A binder for this site on a Brevibacterium phosphoglycerate mutase family protein faces a mixed chemical problem. Helices and strands present hydrophobic side chains, backbone groups offer hydrogen bonds, and lysines, arginines and glutamates lie nearby. Covering such a surface means shielding its nonpolar parts without stranding a polar group away from water.

The target sequence: MPTLVLARHAHATHDPMPDFDRHLTEEGEAEAALAGRFLSQFALTHLVSSPAKRTTQTGQAVVDALNDAYRGRPDFKQVELQFEPALYDATVQTWLDTINAIPENVPGAYIVGHNPIVWETVERVGGVSLKKFKPSSVAVFQLPSWDVDSFPEPTVRYFGN

The starting minibinder, 63 residues long: GYFLFVLEWINGKPVLSRVYIRRPGSEEIIPVDVEEELDASSSEEAQELAEEAAKEKAAEVLS

The two are predicted to dock like this:
Amino acid sequence: MPTLVLARHAHATHDPMPDFDRHLTEEGEAEAALAGRFLSQFALTHLVSSPAKRTTQTGQAVVDALNDAYRGRPDFKQVELQFEPALYDATVQTWLDTINAIPENVPGAYIVGHNPIVWETVERVGGVSLKKFKPSSVAVFQLPSWDVDSFPEPTVRYFGN
Amino acid sequence: GYFLFVLEWINGKPVLSRVYIRRPGSEEIIPVDVEEELDASSSEEAQELAEEAAKEKAAEVLS
């Protein structure tokens, strides 16, 4: 059963700068590193990010943690962060299309983006309502396939605050 | 206070499985296994109860 991870970027600065260039705070860097260590228990090989600085930093911290944890495995191949520009100004359908496009043989995938759309996507995929999906939040799903029309009521695992 | 937590729905029942706690004025993060089933009637309530339980655990650990 493939593992799907939907993530919101960690805490980013609100300093005066273009939104695309907003970067993680020191707290956000700690959140991203911890999320990466938490996620290293899963076999994630398809990692997709919005191209914004804050989502890139969050996703790269996860990639680094995964590569560190996987290094000892006999068939280890480094994982890399891929970028999908459409995730920066996404809709829920953008996210569902991104999931549907994952190759059938991928054991697990990570997609990091922005609220409110990642929050709404988590609710759509999980069939749940959540009060919040704060920066650094991660939802983990075990799915029958990457076909979004085949999603049952999956178990949701929430990591965040 | 607490920094982050893990909330799982196991057989339809929400369980607060772990809390990550930060000491005031420190970058140290303390992971604490909890494994507490929450008496919630919705996923929204489960998040609220998880937050309350995480705050309580943090107060206990940091005292």

All structures here, and every gain, loss or lack of change, came from computation rather than measurement. The binder began with its first strand paired against the target's strand from Val156 to Gly160, and its helix beside the target's loop from Ser129 to Lys132. Each variant was built on and compared with the best design so far, and its mutations were carried forward only where stated.

Val6Asn changed a residue in the binder's first strand that lay against the target's Phe38 and Phe159. Predicted binding was weaker. The asparagine still reached Phe38 but traded Phe159 for Tyr158. A polar amide probably suited this aromatic patch less well than a compact, strand-favoring valine.

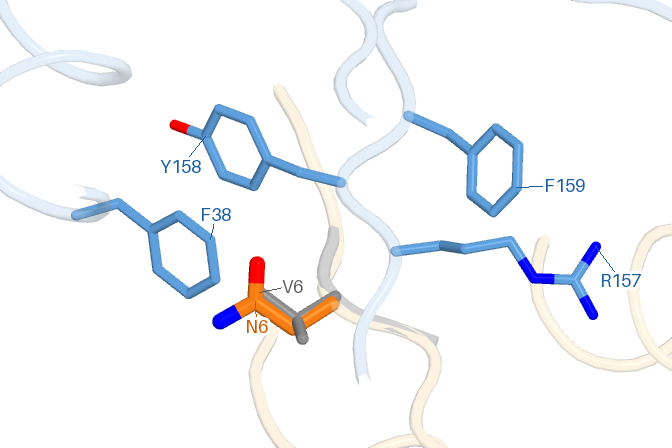
Val6Asn, with the old side chain gray, the new one orange, and the target's Phe38, Arg157, Tyr158 and Phe159 blue. Dashes in these pictures mark polar contacts in a single prediction; only those that persist from model to model count as bonds in the text.

Tyr2Lys replaced a ring that rested on the target's Asn161. Predicted affinity decreased. The lysine found no lasting partner, and the binder's Phe3 and Leu7 also lost packing, suggesting that the tyrosine had helped seat the strand.

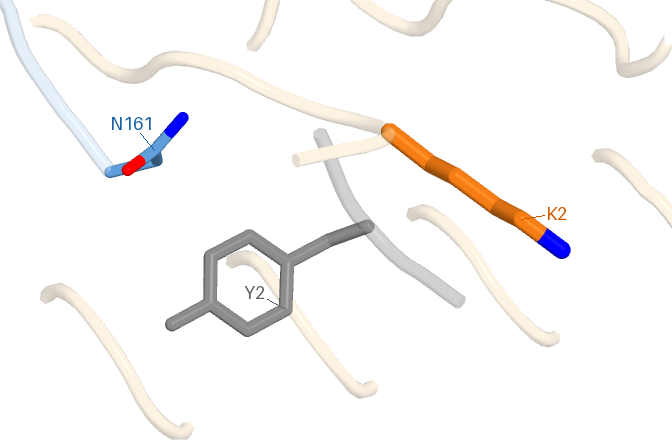
Tyr2Lys near the target's Asn161.

In the binder's second strand, Arg22Pro removed a side chain that only grazed the target's Glu27 and Ala30. The mutation was predicted to diminish binding sharply. Proline made no steady contact, and because it lacks a backbone NH, it probably disturbed the binder's own sheet.

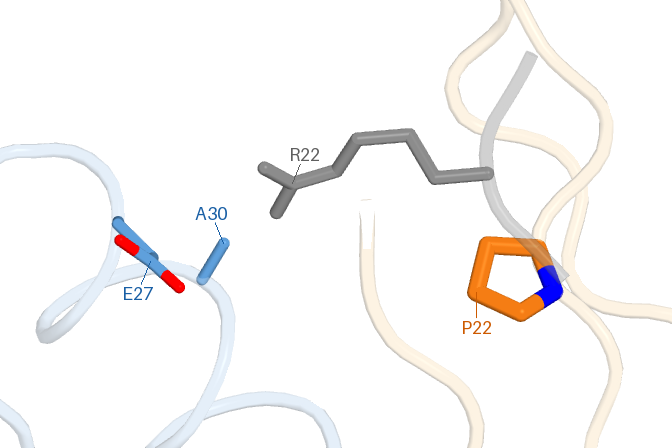
Arg22Pro beside the target's Glu27 and Ala30.

Phe3Arg + Phe5Asn altered the first strand in two places. Phe3 had touched the target's Glu31 and Leu34, while Phe5 met Tyr158 and Asn161 and shared a backbone hydrogen bond with Gly160. Predicted affinity fell steeply. The variant could not be placed reliably on the target, so neither its contacts nor each mutation's share could be read.

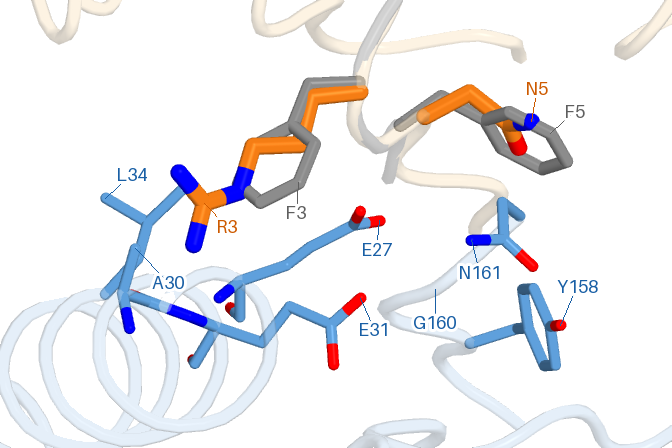
Phe3Arg + Phe5Asn laid onto the earlier pose, near the target's Glu31, Leu34, Tyr158, Gly160 and Asn161.

On the binder's helix, Glu44Trp replaced a residue that leaned on the target's Ser129 and Leu130 and was hydrogen-bonded to Ser129 through the backbone. Predicted binding was essentially unchanged. Tryptophan kept that bond and lay against Leu130 and Lys131, so the backbone may have mattered more here than the side chain.

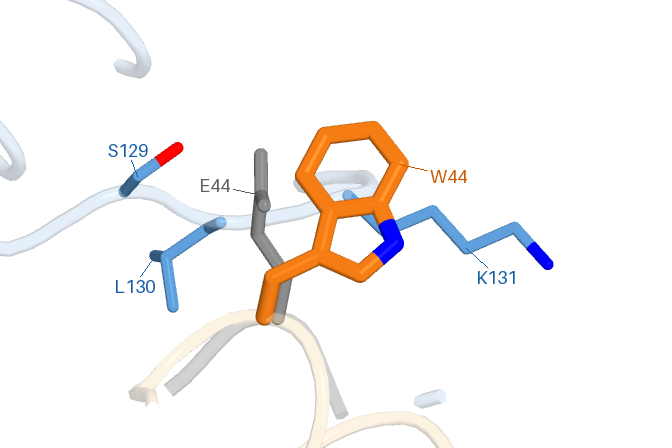
Glu44Trp beside the target's Ser129, Leu130 and Lys131.

Val6Phe + Glu27Leu changed the valine facing the target's Phe38 and Phe159, along with a binder loop residue that had no regular partner. Predicted binding was much weaker. Phe6 touched Phe38 and Arg157 but not Phe159, Leu27 made a backbone hydrogen bond to Arg37, and the binder's Phe5 lost its bond to Gly160. The larger ring may have pried the strands apart, though the mutations were not separated.

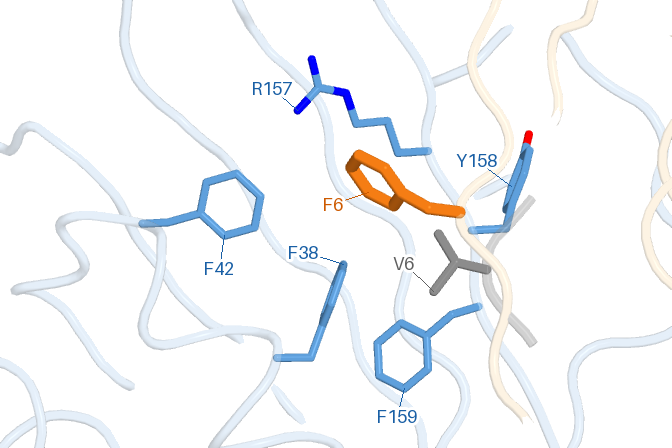
Val6Phe among the target's Phe38, Phe42, Arg157, Tyr158 and Phe159.

Leu7Met involved a first-strand residue that met the target's Tyr158 through both side-chain packing and a backbone hydrogen bond. Predicted affinity decreased. Methionine merely brushed Val156, Arg157 and Tyr158, and the bond was gone, although these contacts alone did not establish the cause.

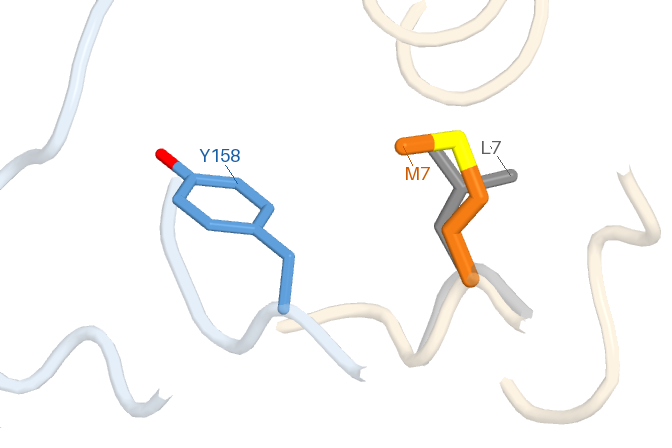
Leu7Met beside the target's Tyr158.

Leu4Met + Pro24Lys changed a first-strand leucine nestled against the target's Leu34, Phe159, Gly160 and Asn161, and a loop proline with no stable target contact. The pair was predicted to boost binding and was carried forward. Met4 kept the leucine's partners and added Ser136, perhaps through its longer reach, while Lys24 found no steady partner. The binder's Tyr2 moved from Asn161 to the target's Glu27 and Ala30, its Tyr20 gained Arg37, and its Phe3 lost its packing. This variant alone could not divide the credit.

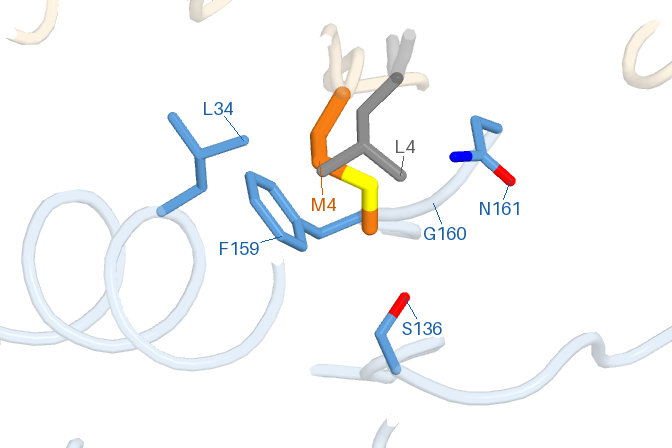
Leu4Met among the target's Leu34, Ser136, Phe159, Gly160 and Asn161.

Arg22Met returned to the second strand, where the arginine now rested on the target's Ala30. Predicted binding was stronger, and the mutation was kept. Methionine covered both Ala30 and Leu34, and an uncharged, flexible chain plausibly suited this nonpolar helix face while preserving a normal strand backbone.

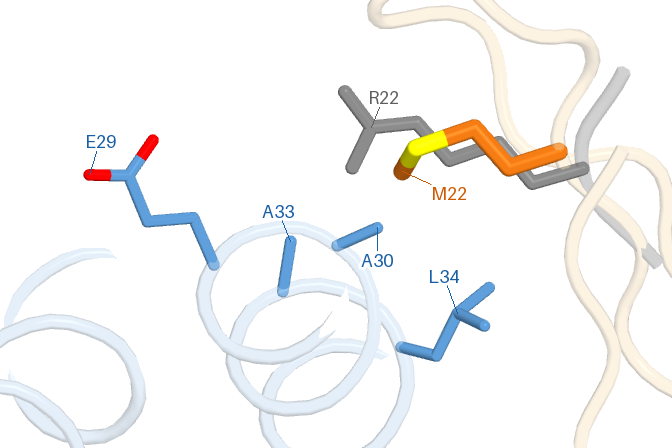
Arg22Met beside the target's Glu29, Ala30, Ala33 and Leu34.

Trp9Glu replaced a first-strand ring lying on the target's Val156. There was a large decrease in predicted affinity. Glutamate scarcely reached the valine, and a charged group probably could not supply the hydrophobic cover of an indole.

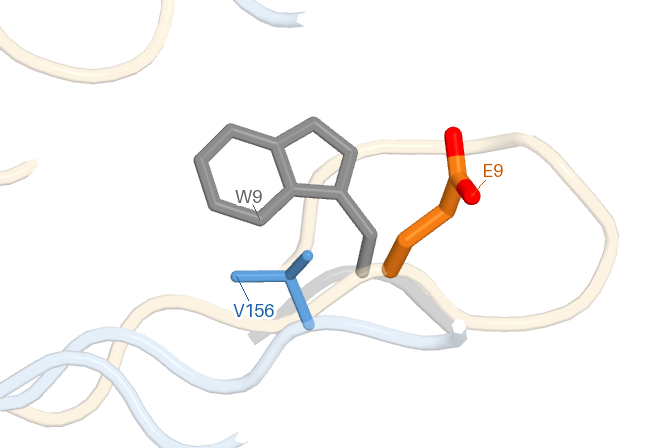
Trp9Glu next to the target's Val156.

In the binder's third strand, Pro31Val changed a residue in glancing contact with the target's Arg37. Predicted affinity increased, and this variant became the best design so far. Valine was just as marginal against Arg37, so the contacts did not explain the gain. Restoring a backbone NH with a strand-favoring residue may have steadied the binder's sheet.

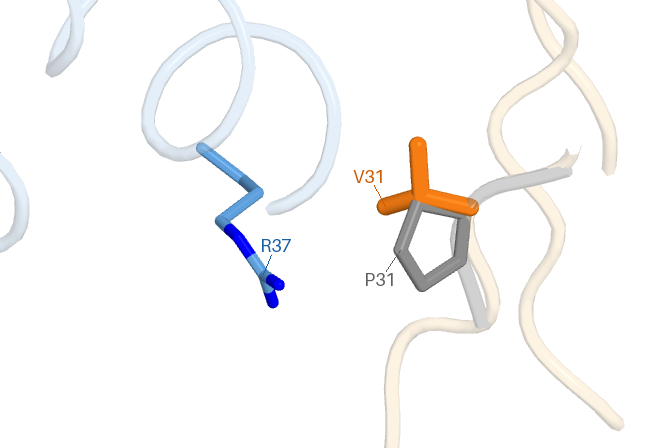
Pro31Val near the target's Arg37.

Phe3Ser removed a ring that by now only skimmed the target's Leu34 and Asn161. It left predicted binding about where it was. Serine made the same faint contacts, suggesting that the ring contributed little at this stage.

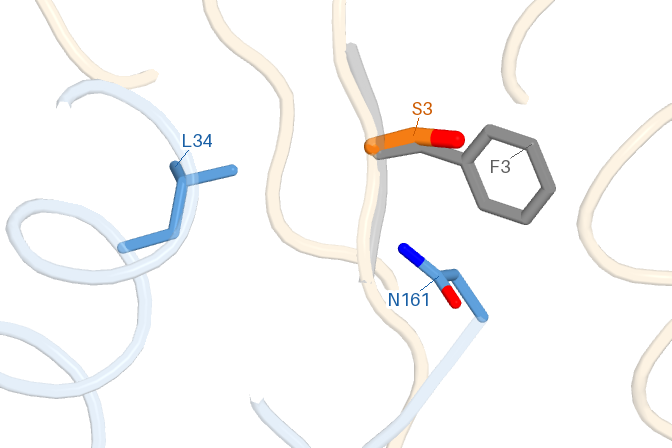
Phe3Ser near the target's Leu34 and Asn161.

Leu7Trp enlarged the residue that was packed and backbone-bonded against the target's Tyr158. Predicted affinity hardly moved. Tryptophan lost the bond and only brushed Leu130, Arg157 and Tyr158, while the binder's Phe5 and Gln47 also let go of Tyr158. The contacts did not explain this tolerance, but it argued against blaming the methionine result simply on the lost bond.

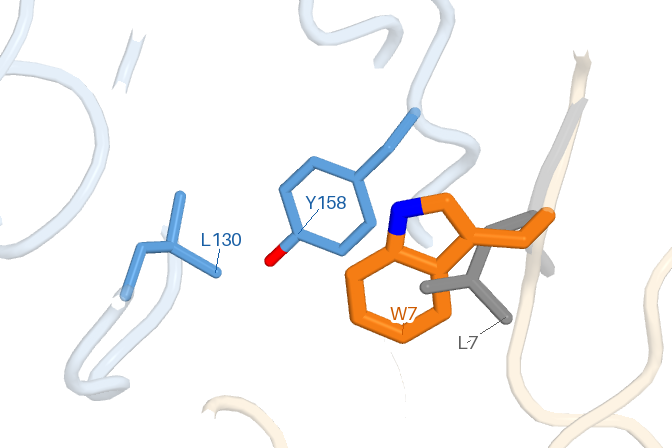
Leu7Trp beside the target's Leu130 and Tyr158.

Phe5Trp + Glu51Asn changed both strand and helix. Phe5 had touched the target's Tyr158, Gly160 and Asn161, with a backbone bond to Gly160, and Glu51 had formed salt bridges with Lys132 and Lys134 and touched Asn161. The pair was predicted to diminish binding greatly. The binder took a different pose, with Trp5 against Lys132 and Lys134 and backbone-bonded to Val138, and Asn51 unengaged. Added bulk, lost charge or both could have been responsible.

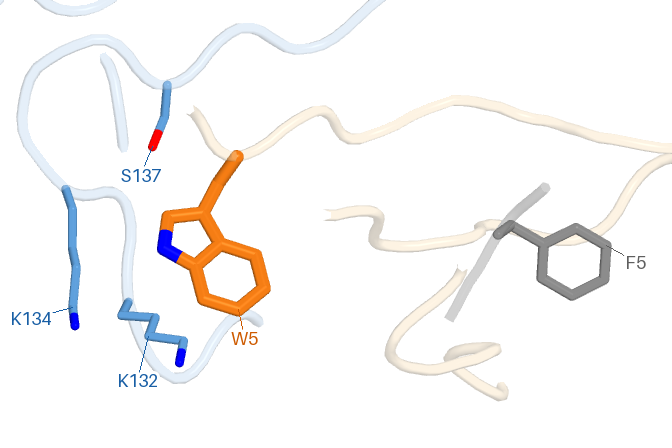
Phe5Trp, with the old binder laid onto the new pose, near the target's Lys132, Lys134 and Ser137.

Gln47Glu altered a helix residue that lay against the target's Leu130 and Tyr158 and hydrogen-bonded to Tyr158 and the backbone of Lys131 and Lys132. Predicted binding weakened. Glutamate touched Leu130 and Lys131 but kept only the bond to Lys131. An amide can both donate and accept hydrogen bonds whereas a carboxylate only accepts, which likely outweighed any attraction to the lysines.

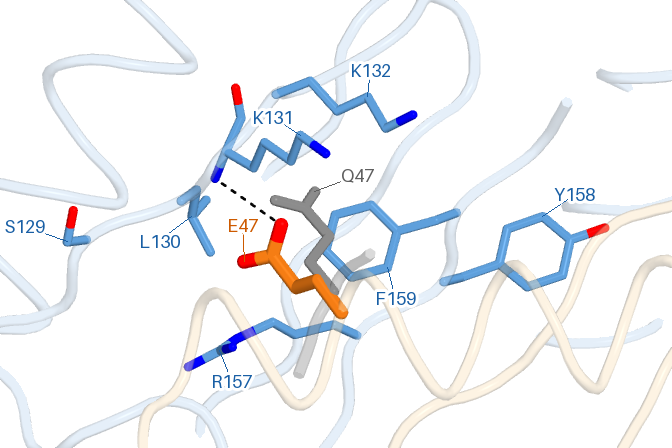
Gln47Glu among the target's Leu130, Lys131, Lys132 and Tyr158.

Lys24Pro restored the original loop residue in place of a lysine that just reached the target's Glu26. Predicted affinity dropped markedly. Proline had no persistent contact, and the binder's Gln47 lost its packing against Tyr158. The lysine evidently mattered, perhaps through loop flexibility or attraction to the acidic helix, since its direct contact seemed too slight to account for the effect.

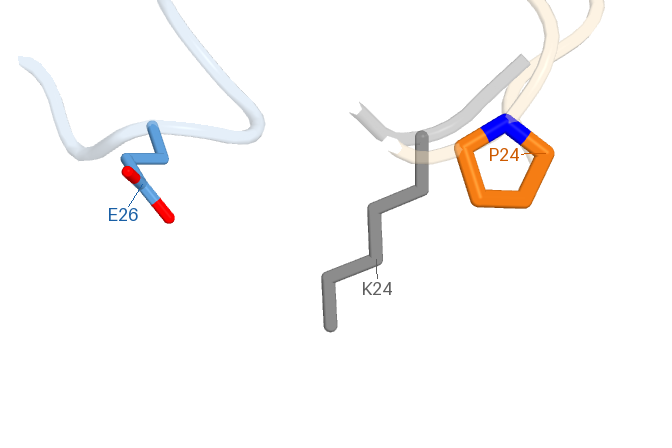
Lys24Pro near the target's Glu26.

Glu48Tyr replaced a helix residue that lay along the target's Lys131 and formed a salt bridge with it. The mutation was predicted to diminish binding. Tyrosine found no partner, and the binder's Gln47 lost hold of Tyr158, so the charge pair may have helped anchor the helix.

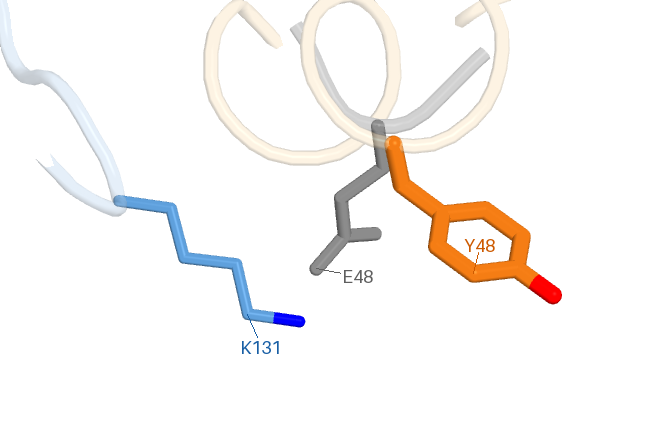
Glu48Tyr beside the target's Lys131.

Phe5Gln + Leu7Ala changed first-strand residues that both touched the target's Tyr158 and were backbone-bonded to Gly160 and Tyr158, respectively. Predicted binding stayed roughly level. Gln5 now bonded to the backbone of Asn161 and Ala7 to that of Phe159, while the binder's Met4 exchanged Ser136 and Phe159 for Ala35 and Phe38. The strand appeared to have slipped by a residue, with the new pairing perhaps offsetting the lost packing.

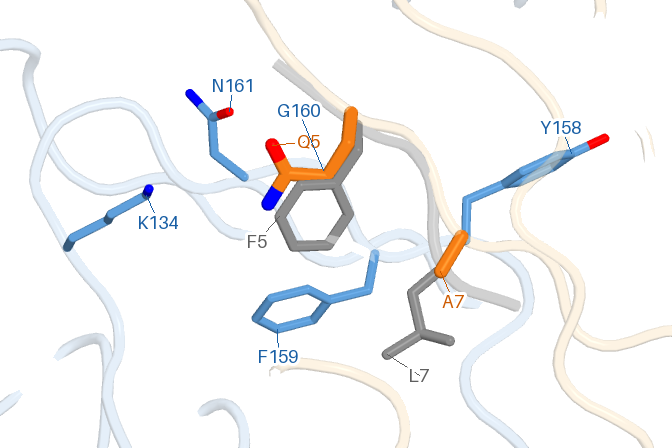
Phe5Gln + Leu7Ala alongside the target's Tyr158, Phe159, Gly160 and Asn161.

Met4Leu put leucine back where methionine touched the target's Leu34, Ser136, Phe159, Gly160 and Asn161. Predicted affinity decreased. Leucine missed Ser136 and Phe159, and the binder's Gln47 lost Tyr158, suggesting that the longer, unbranched chain fitted better and contributed in its own right.

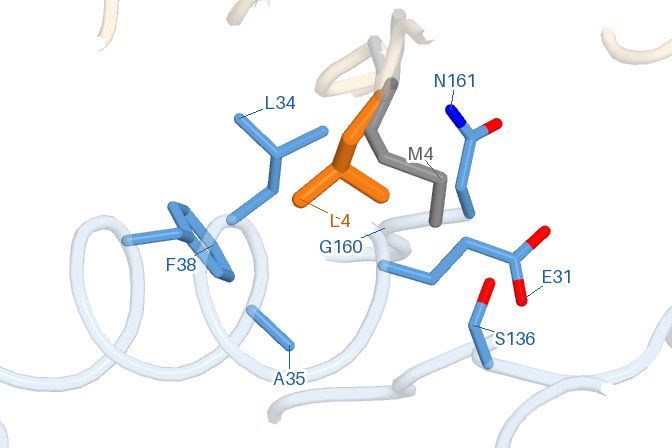
Met4Leu among the target's Leu34, Ser136, Phe159, Gly160 and Asn161.

The best design overall carried Leu4Met + Arg22Met + Pro24Lys + Pro31Val. Its interface was modelled with confidence, and its predicted binding was far stronger than that of the starting design.

Its sequence: GYFMFVLEWINGKPVLSRVYIMRKGSEEIIVVDVEEELDASSSEEAQELAEEAAKEKAAEVLS

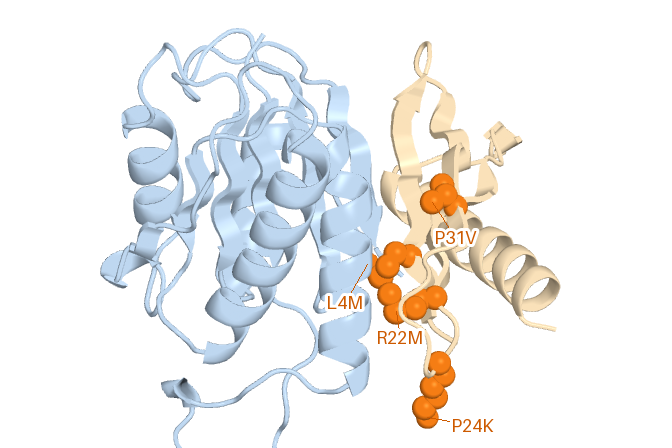
The final complex, with the target pale blue, the binder pale orange and the side chains that differ from the start as orange spheres.

The predictions favored a binder that pairs a strand with the target's Tyr158 to Gly160 and covers the adjoining hydrophobic surface with well-fitted side chains. That meant methionine at binder position 4 reaching Leu34, Ser136 and Phe159, a compact valine at 6 against Phe38 and Phe159, tryptophan at 9 over Val156, and methionine at 22 over Ala30 and Leu34, with tyrosine preferred to lysine at 2. On the binder's helix, they favored an amide at 47 for the target's loop backbone and Tyr158, and an acid at 48 for Lys131. The binder's Glu8 and Glu51 also formed salt bridges, and its Tyr20 lay against the target's Arg37, Phe38 and Phe159, but none was tested alone.

Binder positions 3 and 44 tolerated very different side chains when changed singly, while 5 and 7 gave mixed results. The predictions disfavored polar replacements at 6 and 9, a carboxylate at 47, and proline at 22, 24 or 31. Lysine at 24 and valine at 31 were preferred despite making almost no contact, so the binder's own conformation probably deserves as much attention as the side chains facing the target.